Scientist: What is the starting design, and how does it sit? We have an antibody Fv and a putative bacterial toxin of the PIN family.

Target: MKKKLKKQGNSKIVKVVIDTNVLVSGLLTPNGNSAKIISLLLNEKIKILYDNRILEEYKEVLSRDRFGFNYEYIDALIEFIKQDGIFILAEPIADRIKDENDKKFLEVARSGDAKYLITGNKAHFPEEKIIVNPTGFLESL

Starting Fv: VH: QVQLVQSGAEVKKPGSSVKVSCKASGYTSTSSSINWVRQAPGQGLEWMGRVDLDDGKADYAEKFKKRVTITADKSTSTAYMELSSLRSEDTAVYYCAREHKFLKEMRYWGQGTLVTVSS VL: EIVLTQSPDFQSVTPKEKVTITCSANSAVNFNYWYQQKPDQSPKLWVHGLFISFSGVPSRFSGSGSGTDFTLTINSLEAEDAATYYCHHSSNSPLTFGGGTKVEIK

This is the structural model for those sequences.
Amino acid sequence: MKKKLKKQGNSKIVKVVIDTNVLVSGLLTPNGNSAKIISLLLNEKIKILYDNRILEEYKEVLSRDRFGFNYEYIDALIEFIKQDGIFILAEPIADRIKDENDKKFLEVARSGDAKYLITGNKAHFPEEKIIVNPTGFLESL
Amino acid sequence: QVQLVQSGAEVKKPGSSVKVSCKASGYTSTSSSINWVRQAPGQGLEWMGRVDLDDGKADYAEKFKKRVTITADKSTSTAYMELSSLRSEDTAVYYCAREHKFLKEMRYWGQGTLVTVSS
Amino acid sequence: EIVLTQSPDFQSVTPKEKVTITCSANSAVNFNYWYQQKPDQSPKLWVHGLFISFSGVPSRFSGSGSGTDFTLTINSLEAEDAATYYCHHSSNSPLTFGGGTKVEIK
């Protein structure tokens, strides 16, 4: 019986794209699965891929008054993503998806060779192995 | 993985000085600040000051400002805390802790250095 | 200087009971954290104030509050939770800690 090959220590960090709804859910619901993903990001256990369109959406959505998030902490989170994450110059995709505003996440995920695109709403994206919800991502670890 | 390793315990006489080192490894950013926090026996945590490992700028609690010097050696990723004019009430465990550049939490802590001041 | 006042200083609590620790600042803070310290050990970052449980922290721990008033809650105390808990701010210099709350198993 062959032993399962074990990756060399923790030498390669998983690259992900994170849909904005996961950040919102994680900040609204402590100890939920989305919050655990934010914790992994902040502890530098995963790398986030982004482009300027994604960052602008993060800034706009997380700053909405109805959420009541601490603006200075949101600014700190955005600066962390810019510094620790990986900027991707994304190529357009031809895929038809339900919300065209969500194309940027898939474009960055494909162009940056992300292992996963983490979203609270898989139905907005093509059926692909890399597209997972927060629970599915955490189970893959 | 990030580690902070401090120099060993010291026994000092009143009026002398002590210099504690804190070597940071594992985390690749040199812009993180190293903070110094002490804890006297049975007492709480007391912030003394910090130094940015990248530019060497230090910032002090007013209580310690005249007696403490906190420095950094960027080439070795090592911070130093020197406390002068020691008194018996300076007997404490001295911790270094790495401040996250953006999130500002003290995420990683050294093992602590016991400094005992006795006649 | 922001002064953080923790309450209570000490609690002796039966296992499985709820623990509530409060931290009150004399002016608003934007960055608040909770640290756990066990005897003869370094403090550990434990709970980000309002929003995020850090990896490795049991889900029975939660933080809440905003502005000047913050709470750490342990929903069902376990034996390994016996420790001293410190609130901390890093909003501006000087950085300060609360006086600590020692939690013991009754």

Colleague: All structures here are computed, and every change in binding is a prediction rather than a measurement. Numbering is sequential along each chain, not an antibody scheme.

Heavy-chain CDR-H3 lies against a largely helical surface, with H100, F102 and L103 covering target L42, A76, E79, F80 and Q83. Light-chain CDR-L1 meets target E72, Y73 and A76, while CDR-L2 reaches target L27, I38, S39 and N43.

Scientist: What does light-chain S53→L do, in CDR-L2?

Colleague: It is predicted to stabilize the complex greatly, and becomes the incumbent. Either residue hydrogen-bonds to target S39 through its backbone. Nearby, light-chain H48 gains a hydrogen bond to target N43, and light-chain F51 settles against target P30. Leucine may help position the loop, though its own contacts don't explain the gain.

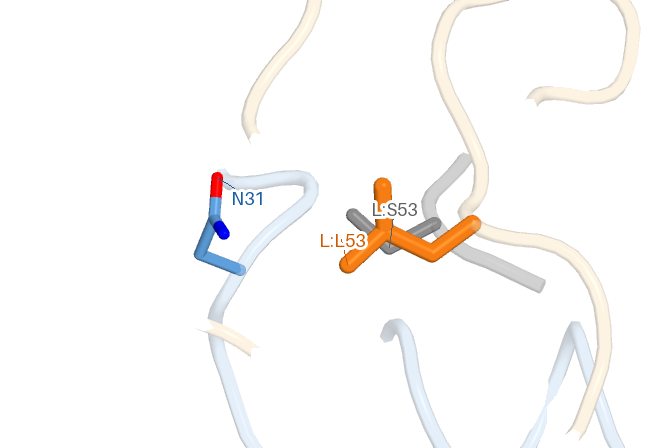
Light-chain S53→L beside target N31, with the old side chain gray, the new one orange and target residues blue. Dashes in these pictures mark polar contacts in a single prediction; a bond that most other predictions lack is treated as absent in the text.

Scientist: And heavy-chain L103→I, in CDR-H3?

Colleague: That mutant scores below the incumbent. Leucine touches target L42, Y73 and F80, whereas isoleucine trades F80 for A76. Both are hydrophobic, but isoleucine branches closer to the backbone, which probably suits this patch less well.

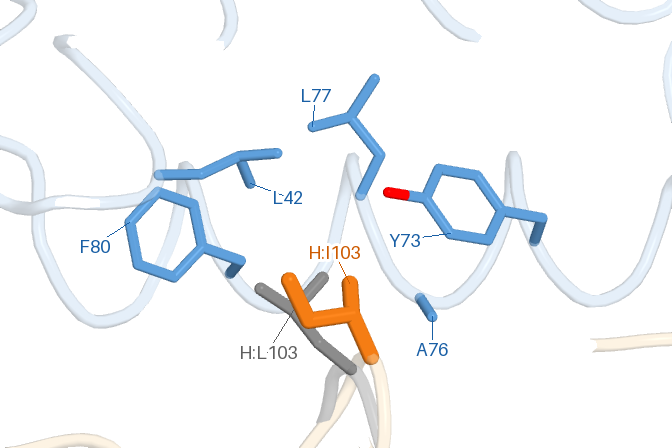
Heavy-chain L103→I among target L42, Y73, A76, L77 and F80.

Scientist: Suppose we combine heavy-chain S31→R and R107→N with light-chain S90→A?

Colleague: The modelled interface is about as good as before, so the incumbent stays. R31 in CDR-H1 only grazes target Q83, and position 90 in CDR-L3 has no lasting contact either way. In CDR-H3, N107 gives up arginine's hydrogen bond to the target L42 backbone and its salt bridge to target E44. Heavy-chain R98 picks up that bridge, perhaps compensating.

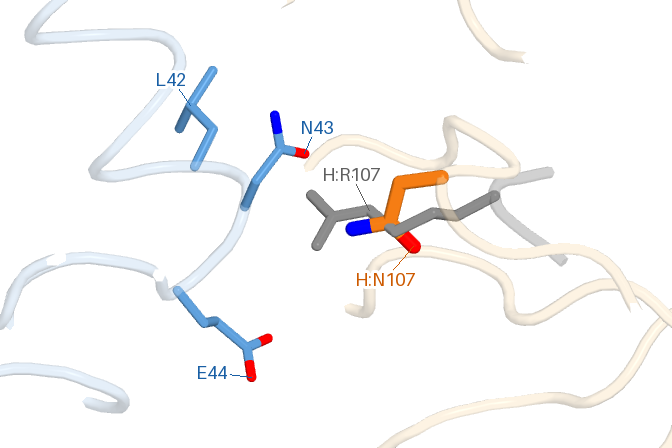
Heavy-chain R107→N near target L42, N43 and E44.

Scientist: What about heavy-chain H100→N with light-chain N30→S and F54→N?

Colleague: Together they score above the incumbent, and all three are carried forward. N100 in CDR-H3 still rests on target F80, and S30 in CDR-L1 keeps the hydrogen bonds to target N70 and E72. In CDR-L2, N54 hydrogen-bonds to target N43, where phenylalanine only packed. Meanwhile the target E44 salt bridge passes from heavy-chain R107 to R98. Pairing amides at N43 makes chemical sense, but no swap can be credited alone.

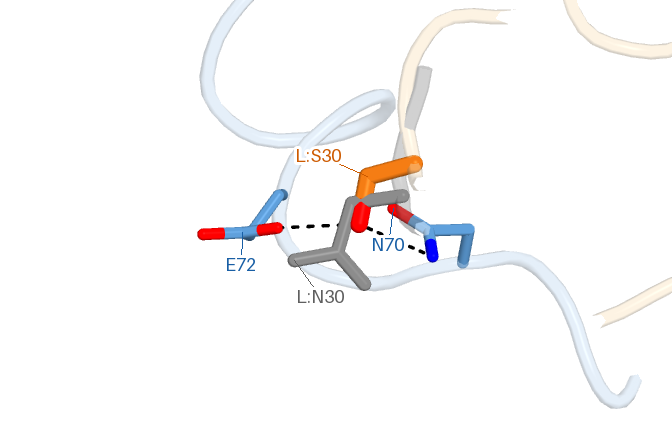
Light-chain N30→S with target N70 and E72.

Scientist: How does heavy-chain S31→R fare by itself?

Colleague: It scores level with the incumbent and is not kept. Serine makes no steady contact, and arginine merely brushes target Q83. The added charge appears to find no partner.

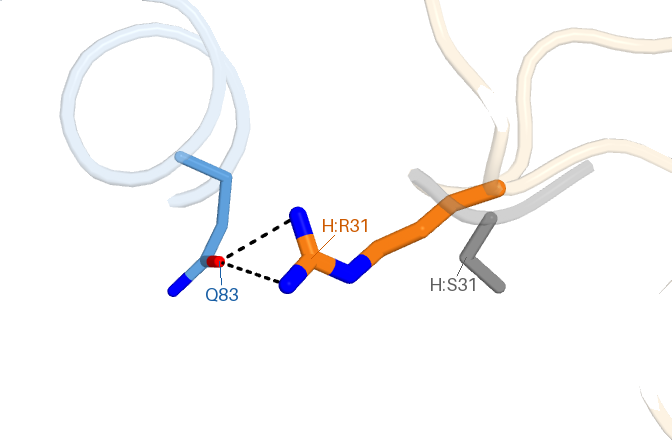
Heavy-chain S31→R near target Q83.

Scientist: Take heavy-chain F102→M with light-chain G49→S and L53→F.

Colleague: The modelled interface deteriorates sharply. In CDR-H3, M102 lies on target E79 and F80, where phenylalanine covered E79 and Q83. In CDR-L2, S49 loses glycine's faint touch on target Y73. The incumbent's L53 by now has a backbone hydrogen bond with target P30 and packs against N31, but F53 meets target S39 and L42 instead. The whole pose shifts, and the blame can't be apportioned.

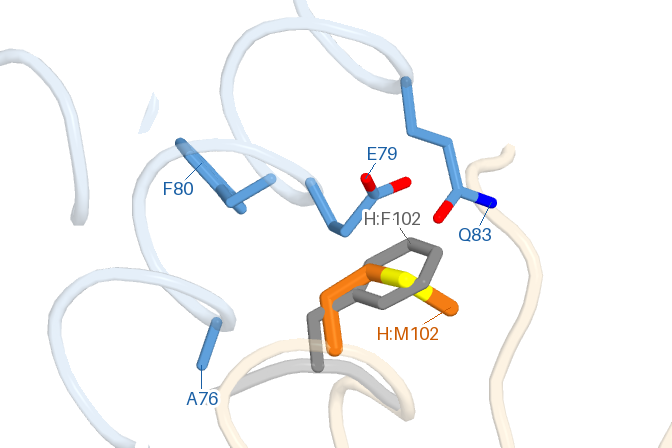
Heavy-chain F102→M beside target A76, E79, F80 and Q83.

Scientist: Does heavy-chain S32→Y, in CDR-H1, make a difference?

Colleague: Predicted binding is essentially unchanged, and serine stays. Neither side chain holds a contact with the target, so the ring seems to add nothing, even though heavy-chain S29 gains a hydrogen bond to target D84.

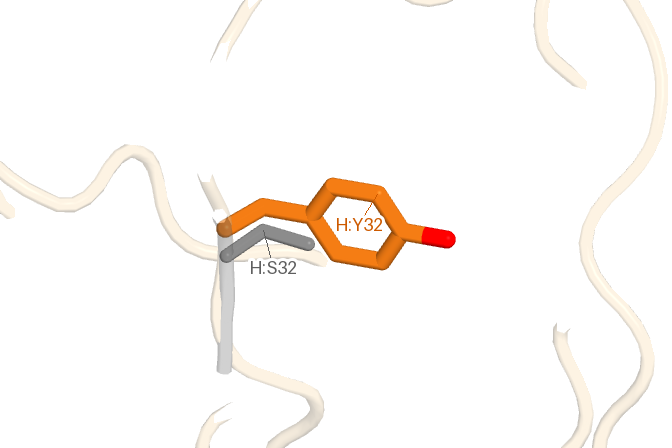
Heavy-chain S32→Y, with no target residue close enough to draw.

Scientist: What happens with light-chain S30→Y, Y33→M and G49→V?

Colleague: This mutant is predicted to destabilize the complex. Y30 leans on target N70 but loses serine's hydrogen bonds to N70 and E72. M33, also in CDR-L1, drops a marginal contact with target Y73. V49 now presses against that tyrosine, while heavy-chain L103 loses it along with A76. Lost hydrogen bonds and crowding at Y73 are both plausible causes.

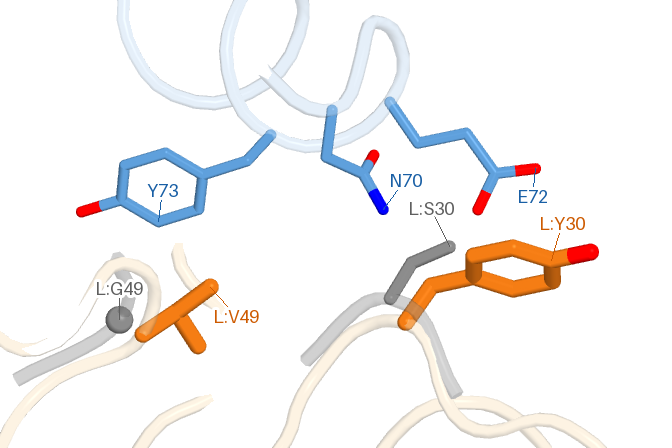
Light-chain S30→Y and G49→V with target N70, E72 and Y73.

Scientist: And heavy-chain L103→Y?

Colleague: It scores below the incumbent. Leucine here spans target L42, Y73, A76, L77 and F80, and tyrosine keeps all but F80. Isoleucine loses that same contact, which suggests this hollow selects for leucine's shape over other branching or greater bulk.

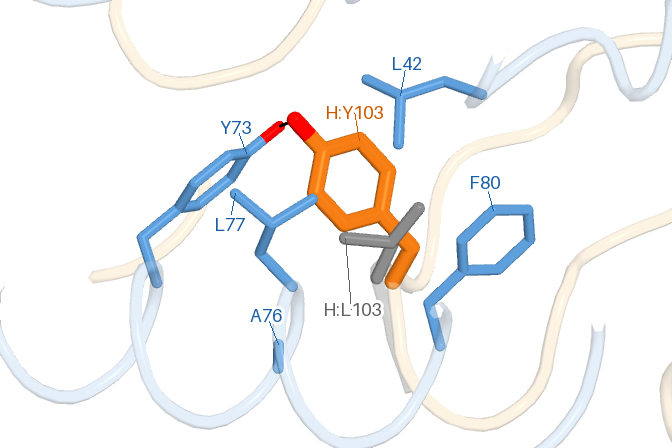
Heavy-chain L103→Y among target L42, Y73, A76, L77 and F80.

Scientist: How about heavy-chain F102→S with light-chain L53→F and N54→Q?

Colleague: They are predicted to destabilize the complex severely. S102 touches target E79 and F80 but leaves Q83, and offers far less surface than a ring. F53 again lacks leucine's contacts with target P30 and N31. The longer Q54 loses the hydrogen bond to target N43. Both mutants that replace F102 and carry F53 fall far behind, so those effects remain entangled.

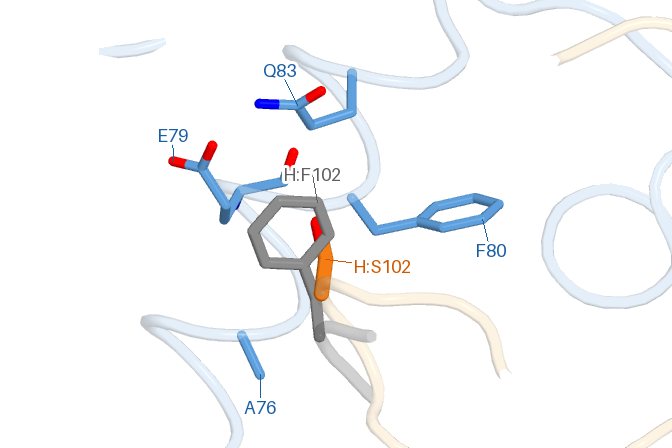
Heavy-chain F102→S beside target A76, E79, F80 and Q83.

Scientist: What does light-chain I52→E do, in CDR-L2?

Colleague: It scores far below the incumbent. Isoleucine nestles against target L27, P30, A35 and S39, while glutamate only skims G26, L27, P30 and A35. This patch is mostly nonpolar, so a carboxylate would probably pay to shed its water and get little back.

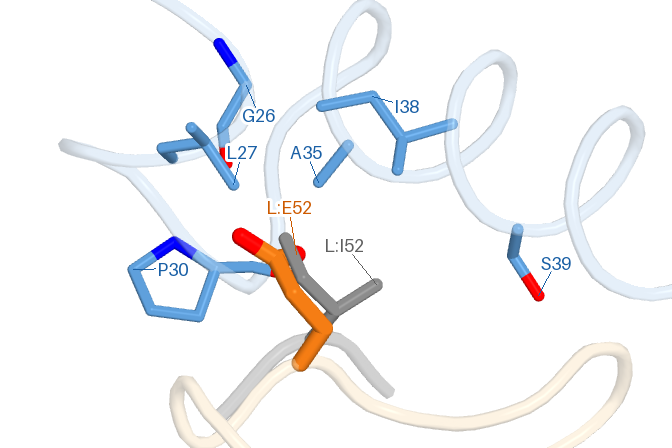
Light-chain I52→E near target G26, L27, P30, A35, I38 and S39.

Scientist: And heavy-chain E105→D, in CDR-H3?

Colleague: The modelled interface neither improves nor deteriorates appreciably, so glutamate stays. It barely reaches target L42, and the shorter aspartate has no steady contact. Heavy-chain R98 loses its salt bridge to target E44 while heavy-chain T30 gains a hydrogen bond there, and such changes may cancel.

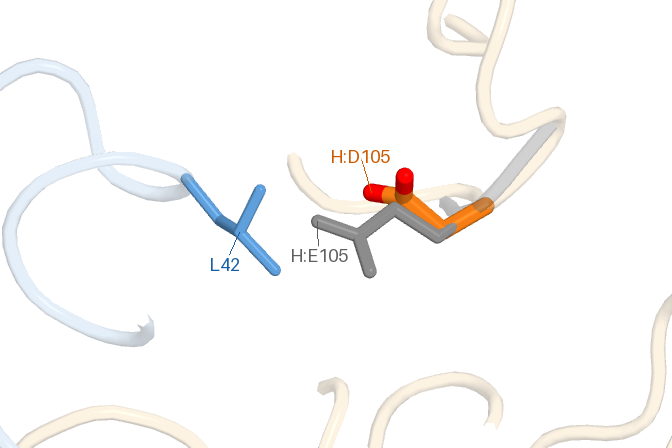
Heavy-chain E105→D near target L42.

Scientist: What of light-chain L50→N, in CDR-L2?

Colleague: The modelled interface deteriorates badly. Leucine sits against target L27 and Y73, but asparagine leaves both and just grazes target N70. The pose moves, and light-chain H48 loses target S39. An amide of similar size apparently cannot replace this hydrophobic anchor.

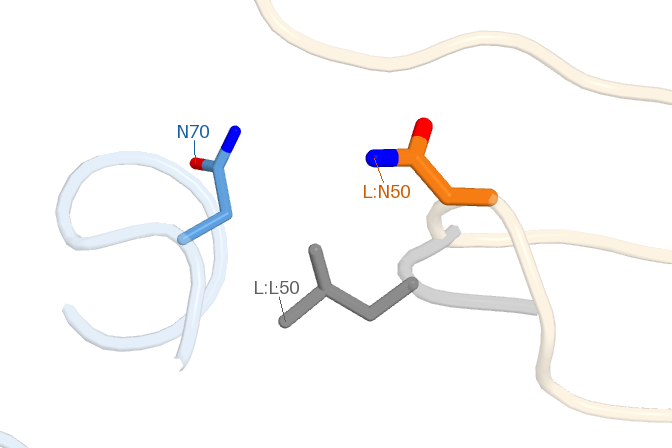
Light-chain L50→N near target N70, with the old binder laid onto the new pose.

Scientist: And heavy-chain R107→N on its own?

Colleague: It is predicted to stabilize the complex, and becomes the incumbent. Arginine hydrogen-bonds to target N43 but sits close to the positively charged target K45. Asparagine keeps a hydrogen bond to N43 and adds one to the target L42 backbone, probably relieving repulsion too. The earlier, neutral mutant with this swap includes other swaps and starts from a design where R107 still bridges to target E44, so context may account for the difference.

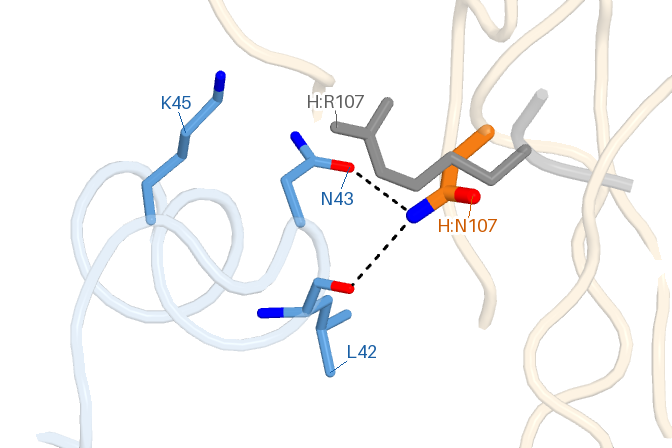
Heavy-chain R107→N with target L42, N43 and K45.

Scientist: Which design comes out best overall?

Colleague: This one, with heavy-chain H100→N and R107→N and light-chain N30→S, S53→L and F54→N. It scores far above the start, and its interface is predicted with confidence.

Final Fv: VH: QVQLVQSGAEVKKPGSSVKVSCKASGYTSTSSSINWVRQAPGQGLEWMGRVDLDDGKADYAEKFKKRVTITADKSTSTAYMELSSLRSEDTAVYYCARENKFLKEMNYWGQGTLVTVSS VL: EIVLTQSPDFQSVTPKEKVTITCSANSAVSFNYWYQQKPDQSPKLWVHGLFILNSGVPSRFSGSGSGTDFTLTINSLEAEDAATYYCHHSSNSPLTFGGGTKVEIK

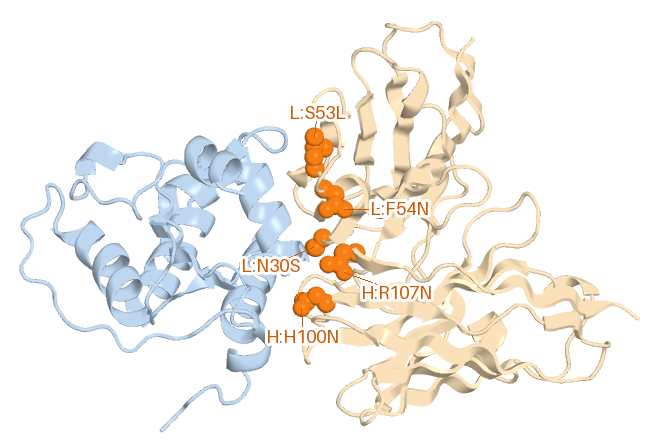
The final complex, with the target pale blue, the binder pale orange and side chains that differ from the start as orange spheres.

Scientist: So what does this target want from a binder?

Colleague: The predictions favor well-fitted hydrophobic side chains at the core. Light-chain L50 covers target L27 and Y73, light-chain I52 fills the patch around target P30 and A35, and heavy-chain L103 sits between target L42 and F80. Leucine is also favored over serine at light-chain 53. Phenylalanine at heavy-chain 102, over target E79, F80 and Q83, looks worth keeping, though it is never varied alone.

Around that core they favor short, neutral hydrogen-bonding groups: heavy-chain N107 at target L42 and N43 and, on evidence from combined swaps, light-chain N54 at target N43 and S30 at target E72. Heavy-chain R98 supplies the positive partner for target E44.

Avoid the likes of asparagine at light-chain 50 or glutamate at 52, isoleucine or tyrosine at heavy-chain 103, and positive charge beside target K45. Be wary of phenylalanine at light-chain 53, and expect little from the peripheral heavy-chain positions 31, 32 and 105.